Researcher: An arginine in a loop rich in positive charge stands out at this site on a bacterial methylphosphotriester-DNA--protein-cysteine S-methyltransferase. The binder is a nanobody, and numbering runs sequentially along each chain, not by an antibody scheme.

Target: MIQNERIIDEYYKMLVEKNSKYEGIFFVGVKTTGIFCRPTCPAKKPKKENCEFFQTAKEATLASYRPCKRCQPVNYSPLS

Starting nanobody: QVQLQESGGGLVQPGGSLRLSCAASGRTSSINAMSWFRQAPGKEREFVATANWRNGRTFYADSVQGRFTVSRDNAKNTVYLQMNSLKPEDTAVYYCAITLLDSGYYEYDYWGQGTQVTVSS

Predicted structure:
Amino acid sequence: MIQNERIIDEYYKMLVEKNSKYEGIFFVGVKTTGIFCRPTCPAKKPKKENCEFFQTAKEATLASYRPCKRCQPVNYSPLS
Amino acid sequence: QVQLQESGGGLVQPGGSLRLSCAASGRTSSINAMSWFRQAPGKEREFVATANWRNGRTFYADSVQGRFTVSRDNAKNTVYLQMNSLKPEDTAVYYCAITLLDSGYYEYDYWGQGTQVTVSS
Repeated sequence: MIQNERIIDEYYKMLVEKNSKYEGIFFVGVKTTGIFCRPTCPAKKPKKENCEFFQTAKEATLASYRPCKRCQPVNYSPLS
Repeated sequence: QVQLQESGGGLVQPGGSLRLSCAASGRTSSINAMSWFRQAPGKEREFVATANWRNGRTFYADSVQGRFTVSRDNAKNTVYLQMNSLKPEDTAVYYCAITLLDSGYYEYDYWGQGTQVTVSS
């Protein structure tokens, strides 16, 4: 789990912007729903205080987040 | 299919307490999280509290931190909201919402019908 505040601020900004350059760079766990997503998930973005950030989908899964079925962050490839 | 039934709302004086309940029924074998939201007239629905069913973590909105407590009864598939030190600004319809392990998107899978909480002298 990402704990550096400056990196968290950067990743949240990129999540809000749905910046595709960050695909595979981070995953967002939404504390309120217990779901994790890719940076470009088309669903409504969560509030910053409700986010945790992970470098891999495996980390998010081990932290008890389930994968979002809309953006399907497990096994995603940016080149596909 | 899951149905959510809220209860425990009512009229209470400022400083008082209420305990809300939300029971999940139907296909409830794989609850991921259950949450409370509220909506006052003319305002957007806002997050209040959540209980993660898998790891037991709880989260609260800043406006209720320290006054409200969310808890769960796994055997009854029920989430509770203990509301203490109630203020007039807590007046709203309170909704229960759920995410399931085997369904859903980024958003909640099902919502309850709501229960009215009114804090007034």

Modeller: That arginine is the target's R66. Every structure and binding outcome here is predicted rather than measured. The starting nanobody has no reliable pose.

Researcher: Suppose L100F, S103G and Y106K were present in CDR3. Would the nanobody become a poorer binder?

Modeller: No, a far better one by prediction, and this mutant becomes the running best. A pose emerges, with the backbones of F100 and G103 hydrogen bonding to the target's R66 and K69 respectively. K106 makes no lasting contact. No single mutation can take the credit.

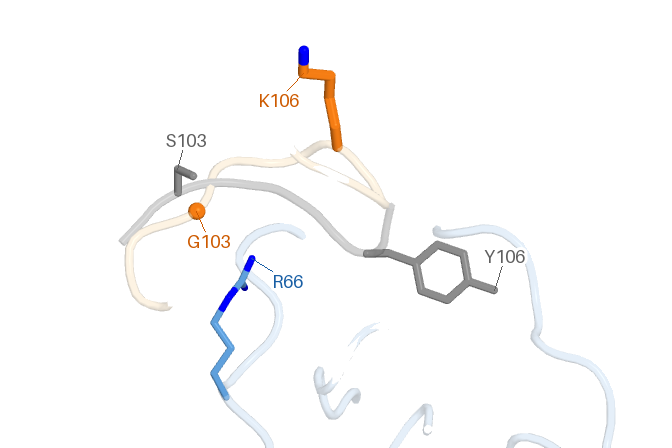
Y106K and S103G near target R66, with the old binder overlaid on the new pose; old side chains are gray, new ones orange and target residues blue. In every panel, a dashed line is a polar contact in that particular model; the text follows the consensus of the predictions, so the two can differ.

Researcher: How does N55S, in CDR2, fare against the running best?

Modeller: It is predicted to fare better, and is carried forward. N55 hydrogen bonds to the backbone of target A63 and rests against S64, whereas serine only grazes S64. The contacts don't explain the gain.

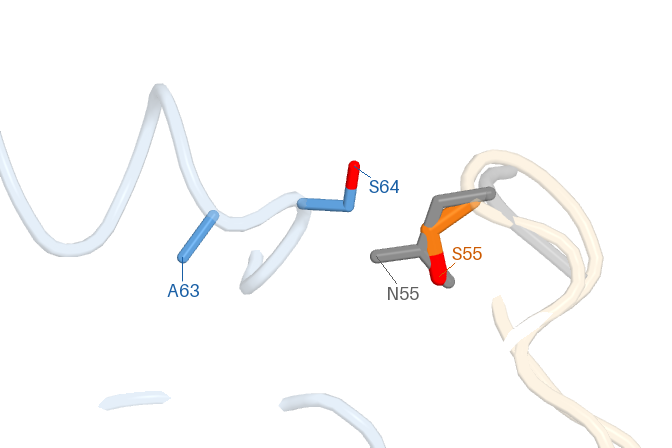
N55S with target A63 and S64.

Researcher: Might a mutant with S55N and R57G in CDR2, plus T99D in CDR3, bind more poorly?

Modeller: Yes, far poorer binding is expected, with no dependable pose. Besides restoring asparagine, it removes R57's salt bridge to target E52 and puts a charge where T99 touches target T33 and hydrogen bonds to its backbone. Either could be costly.

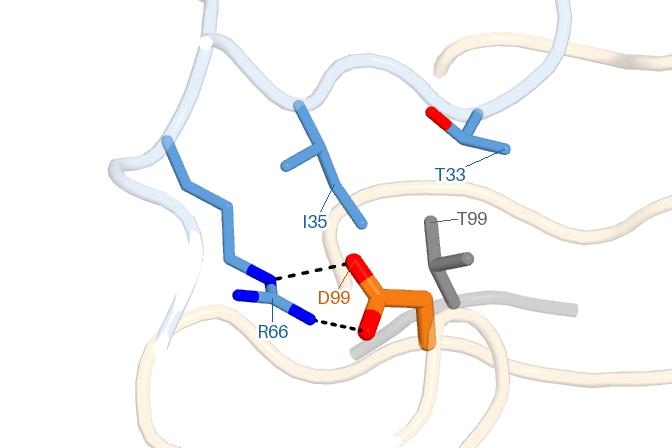
T99D with target T33, I35 and R66.

Researcher: Characterise the effect of G103D with Y108I, both in CDR3.

Modeller: Strongly unfavourable in the prediction, and the pose is lost. G103 bonds to target K69, while Y108 covers target T32 and T33 and hydrogen bonds to the T32 backbone. Isoleucine lacks tyrosine's ring and hydroxyl, but this mutant can't apportion blame.

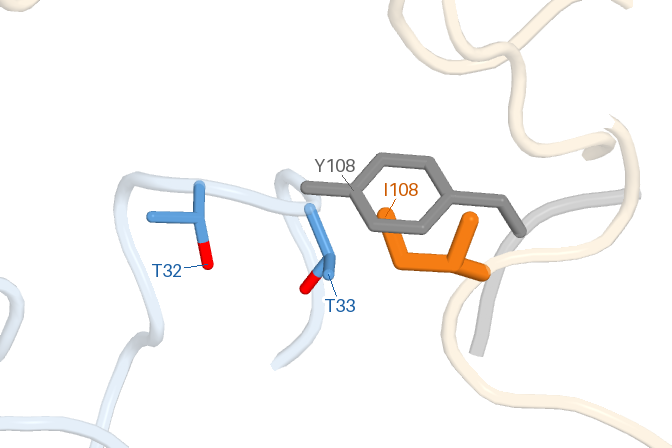
Y108I with target T32 and T33.

Researcher: Would a mutant with N32K, T50L and Y105R, one in each CDR, outcompete the running best?

Modeller: No, it is predicted to lose heavily, without a settled pose. In the running best, N32 hydrogen bonds to the target backbone at T33 and G34, T50 does so at T32, and Y105 lies against target K69 and R70. New positive charges may be unwelcome on this basic surface.

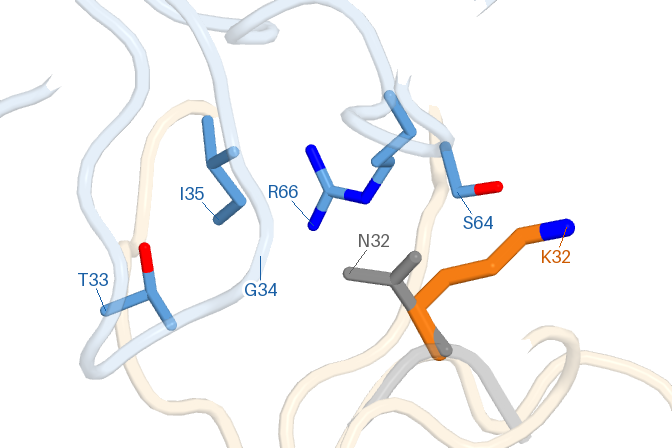
N32K overlaid on the earlier pose, with target T33, G34, I35, S64 and R66.

Researcher: Suppose CDR2 carried S55R, R57W and F59L. Would binding be poorer?

Modeller: Yes, far poorer by prediction, with no trustworthy pose. Tryptophan can't form a salt bridge with target E52, leucine replaces the ring resting on target K31, and a bulky cation arrives beside target S64. Their effects can't be separated.

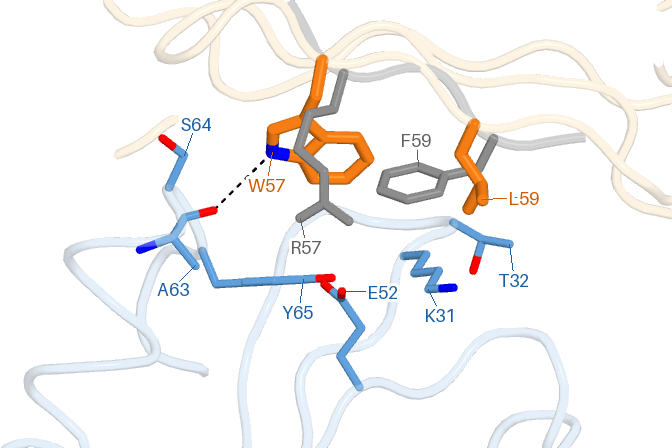
R57W and F59L with target K31, T32, E52, A63, S64 and Y65.

Researcher: How does R57K with G103M compare with the running best?

Modeller: It is predicted to fare far worse, and finds no clear pose. Lysine keeps the charge that pairs with target E52, though not arginine's forked tip. Methionine adds bulk where glycine's backbone meets target K69. Either mutation may be responsible.

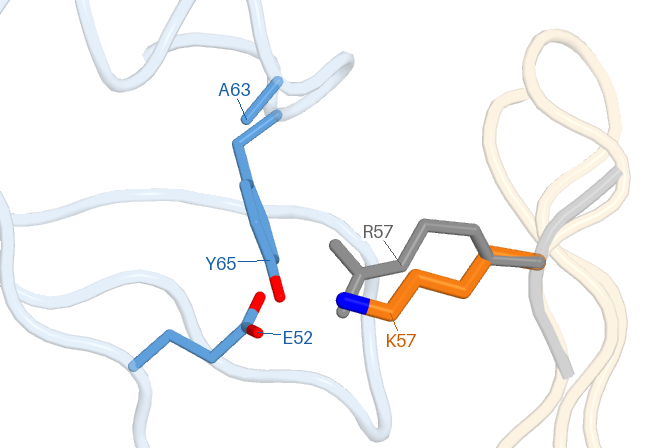
R57K overlaid on the earlier pose, with target E52, A63 and Y65.

Researcher: Might G103D alone bind more poorly?

Modeller: Yes, far poorer binding is expected, and the pose disappears. Aspartate might seem suited to target K69, but the existing bond uses the binder's backbone. The loop may need a bend that glycine allows, which would also fit the methionine mutant.

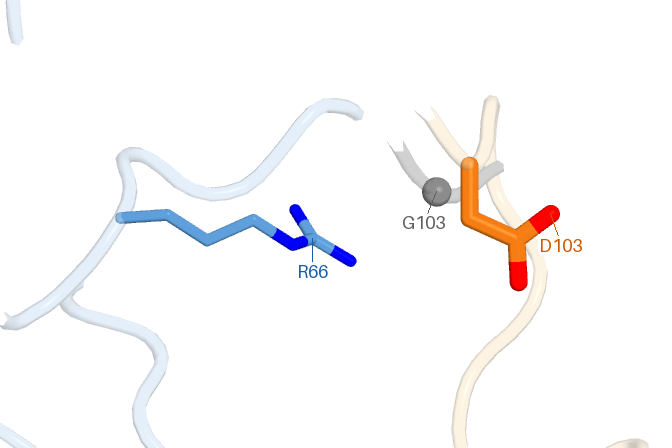
G103D with target R66.

Researcher: Characterise the effect of D109F in CDR3.

Modeller: Predicted binding suffers greatly, with no reliable pose. D109 only brushes target R66, so its value may lie in complementing that charge or shaping the loop.

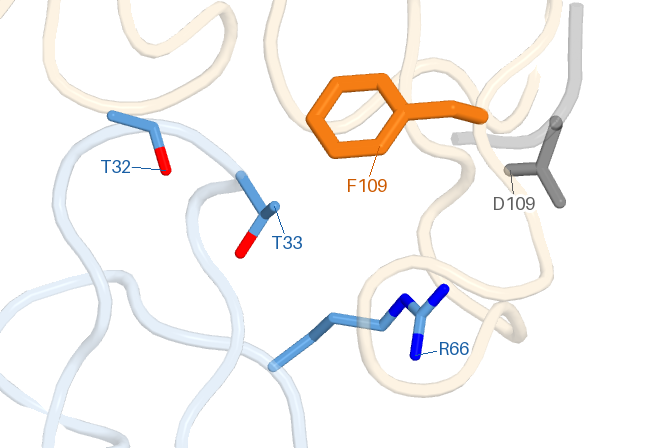
D109F overlaid on the earlier pose, with target T32, T33 and R66.

Researcher: Would Y108L outcompete the running best?

Modeller: No, it is predicted to lose by a wide margin. Leucine still touches target T33, but the hydrogen bond and packing at T32 are gone. The binder's T50 also stops packing against T32, while F59 gains contact with target E52. Tyrosine's reach and hydroxyl probably anchor this region.

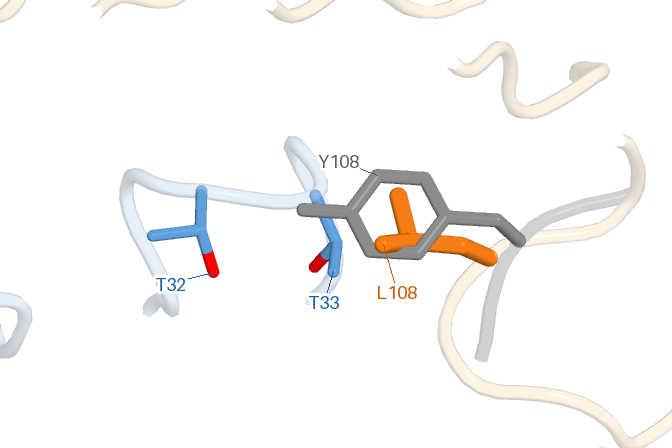
Y108L with target T32 and T33.

Researcher: Suppose E107I were present in CDR3. Would the nanobody be a poorer binder?

Modeller: Yes, a far poorer one in the model, without a convincing pose. E107 only skims target T33 and I35, so direct contacts explain little. Its negative charge may suit the basic loop nearby.

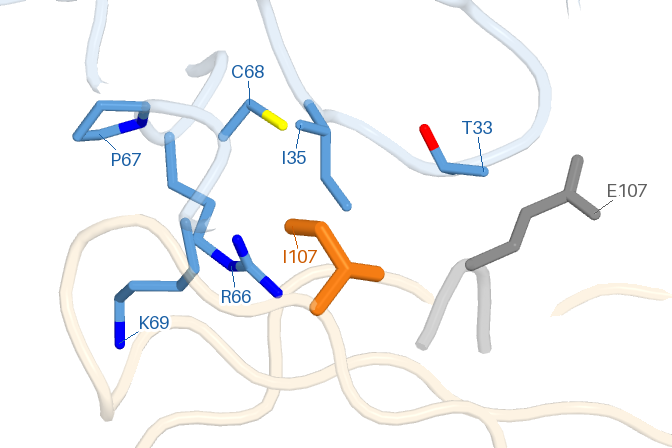
E107I overlaid on the earlier pose, with target T33, I35, R66, P67, C68 and K69.

Researcher: How does N52S with R57L, both in CDR2, fare?

Modeller: Far worse by prediction, with no firm pose. The binder's N52 hydrogen bonds to the backbone of target S64, which the shorter serine may not reach. Leucine also forfeits the salt bridge to target E52, so the cause is ambiguous.

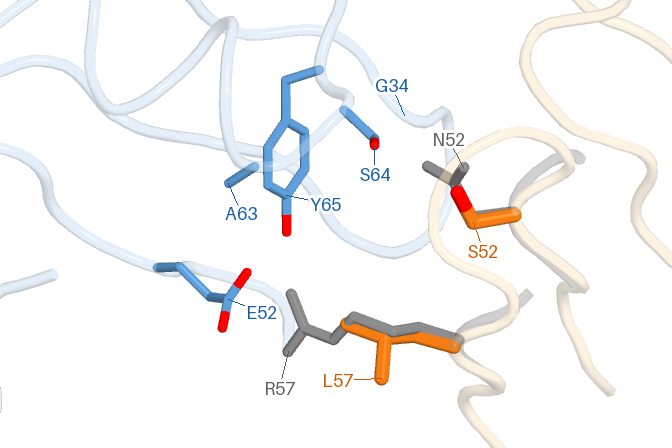
R57L and N52S with target G34, E52, A63, S64 and Y65.

Researcher: Might G104Q, in CDR3, bind more poorly?

Modeller: Yes, far poorer binding is expected. Both residues make only glancing contact with target R66 and K69, which leaves the drop unexplained. Glycine's flexibility may matter here too.

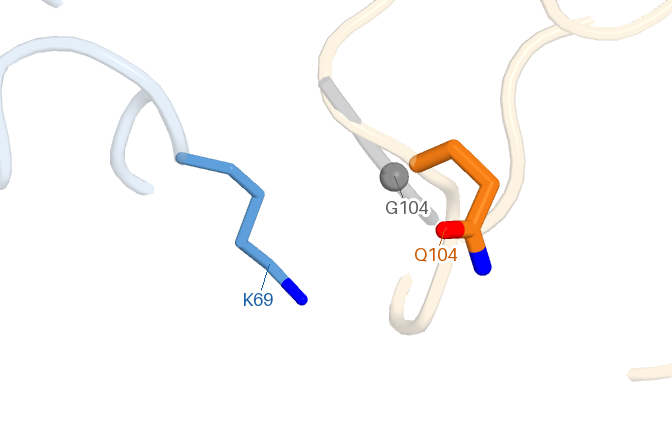
G104Q with target K69.

Researcher: Characterise the effect of S55D.

Modeller: Neutral: predicted binding is about the same, so serine stays. Aspartate turns a faint touch on target S64 into packing and a hydrogen bond. As with asparagine, more contact here brings no advantage.

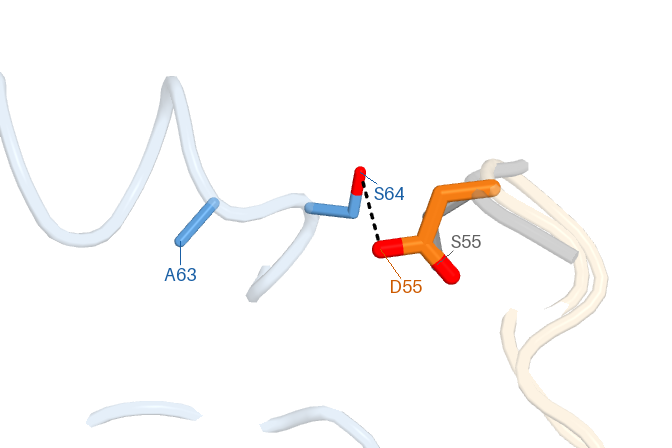
S55D with target A63 and S64.

Researcher: Would S35T in CDR1 with T50V in CDR2 outcompete the running best?

Modeller: Yes, it is predicted to, and it becomes the running best. The binder's T35 keeps serine's hydrogen bond to the backbone of target T32. V50 gives up its own bond there but still packs against T32. The added methyl groups may make a snugger fit, though neither mutation is isolated.

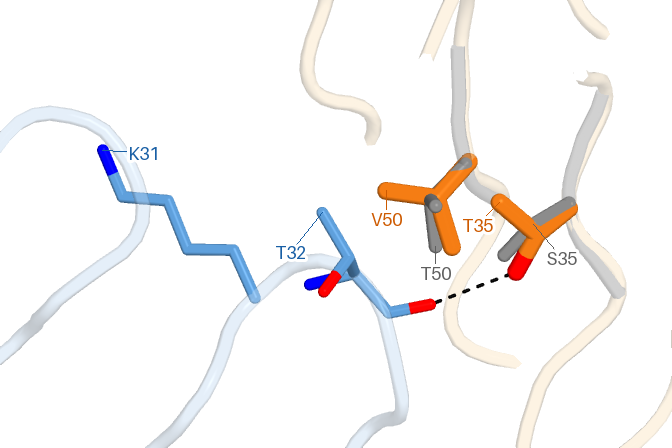
T50V and S35T with target K31 and T32.

Researcher: Suppose L101E were present in CDR3. Would binding be poorer?

Modeller: Yes, far poorer by prediction. Leucine lies against target R66, whereas glutamate hardly reaches it, and the binder's N32 loses its packing on target G34. Nonpolar contact with the arginine seems to serve better here than opposite charge.

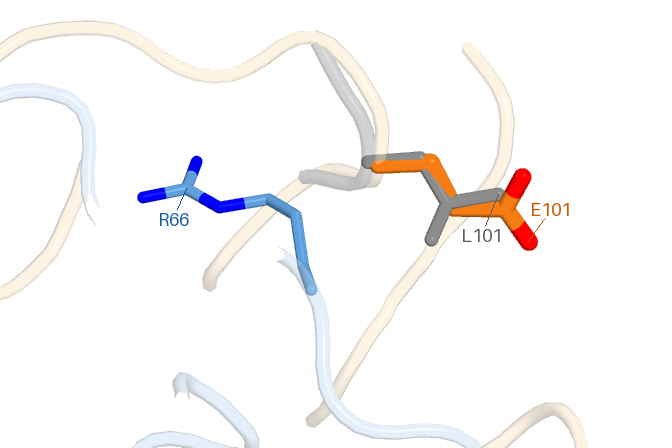
L101E with target R66.

Researcher: How does D109Y compare with the running best?

Modeller: It is predicted to fare far worse, with no reliable pose. As with phenylalanine, a ring replaces the small acid beside target R66. Lost charge or added bulk could account for both.

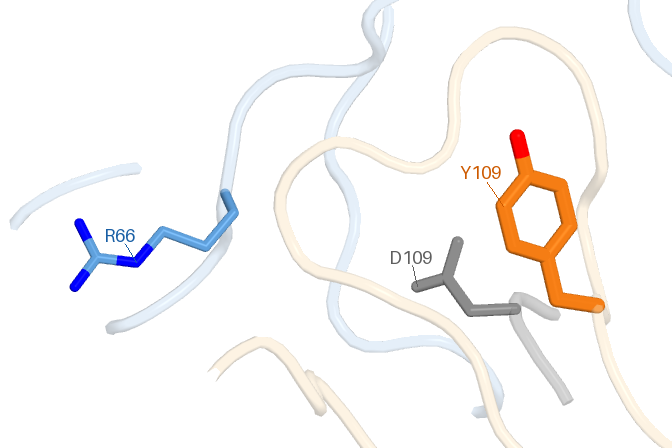
D109Y overlaid on the earlier pose, with target R66.

Researcher: Which design is best overall?

Modeller: The one carrying S35T, T50V, N55S, L100F, S103G and Y106K. It has a confident modelled interface and is predicted to bind far better than the start.

Its sequence: QVQLQESGGGLVQPGGSLRLSCAASGRTSSINAMTWFRQAPGKEREFVAVANWRSGRTFYADSVQGRFTVSRDNAKNTVYLQMNSLKPEDTAVYYCAITFLDGGYKEYDYWGQGTQVTVSS

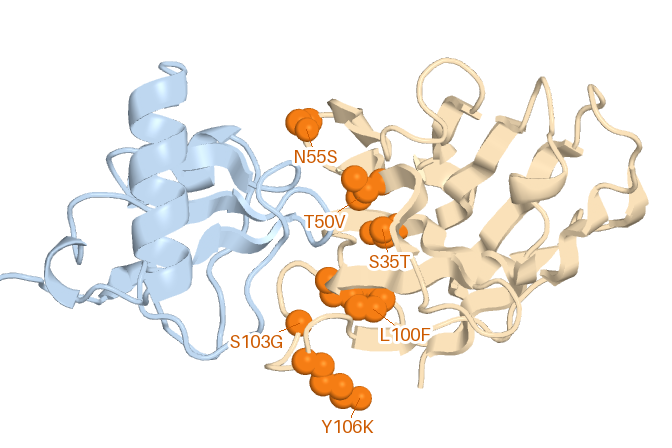
The whole final complex, with the target pale blue, the binder pale orange and side chains that differ from the start as orange spheres.

Researcher: What does this target want from a binder?

Modeller: The predictions favour polar side chains that hydrogen bond to the target's backbone from T32 to G34, supplied by the binder's N32, T35, T99 and Y108. Nonpolar V50 and framework F47 pack against target T32. Target R66 takes a backbone bond from F100 and nonpolar contact from L101, while Y105 lies against target R70. In CDR2, N52 bonds to the backbone of target S64, R57 pairs with target E52 and F59 rests on target K31, although none of these three is mutated alone.

In the binder, the predictions also favour glycines at 103 and 104, acids at 107 and 109, and serine or aspartate at 55. They argue against leucine at 108, rings at 109, and adding acids at 101 or 103 simply because the target is basic nearby.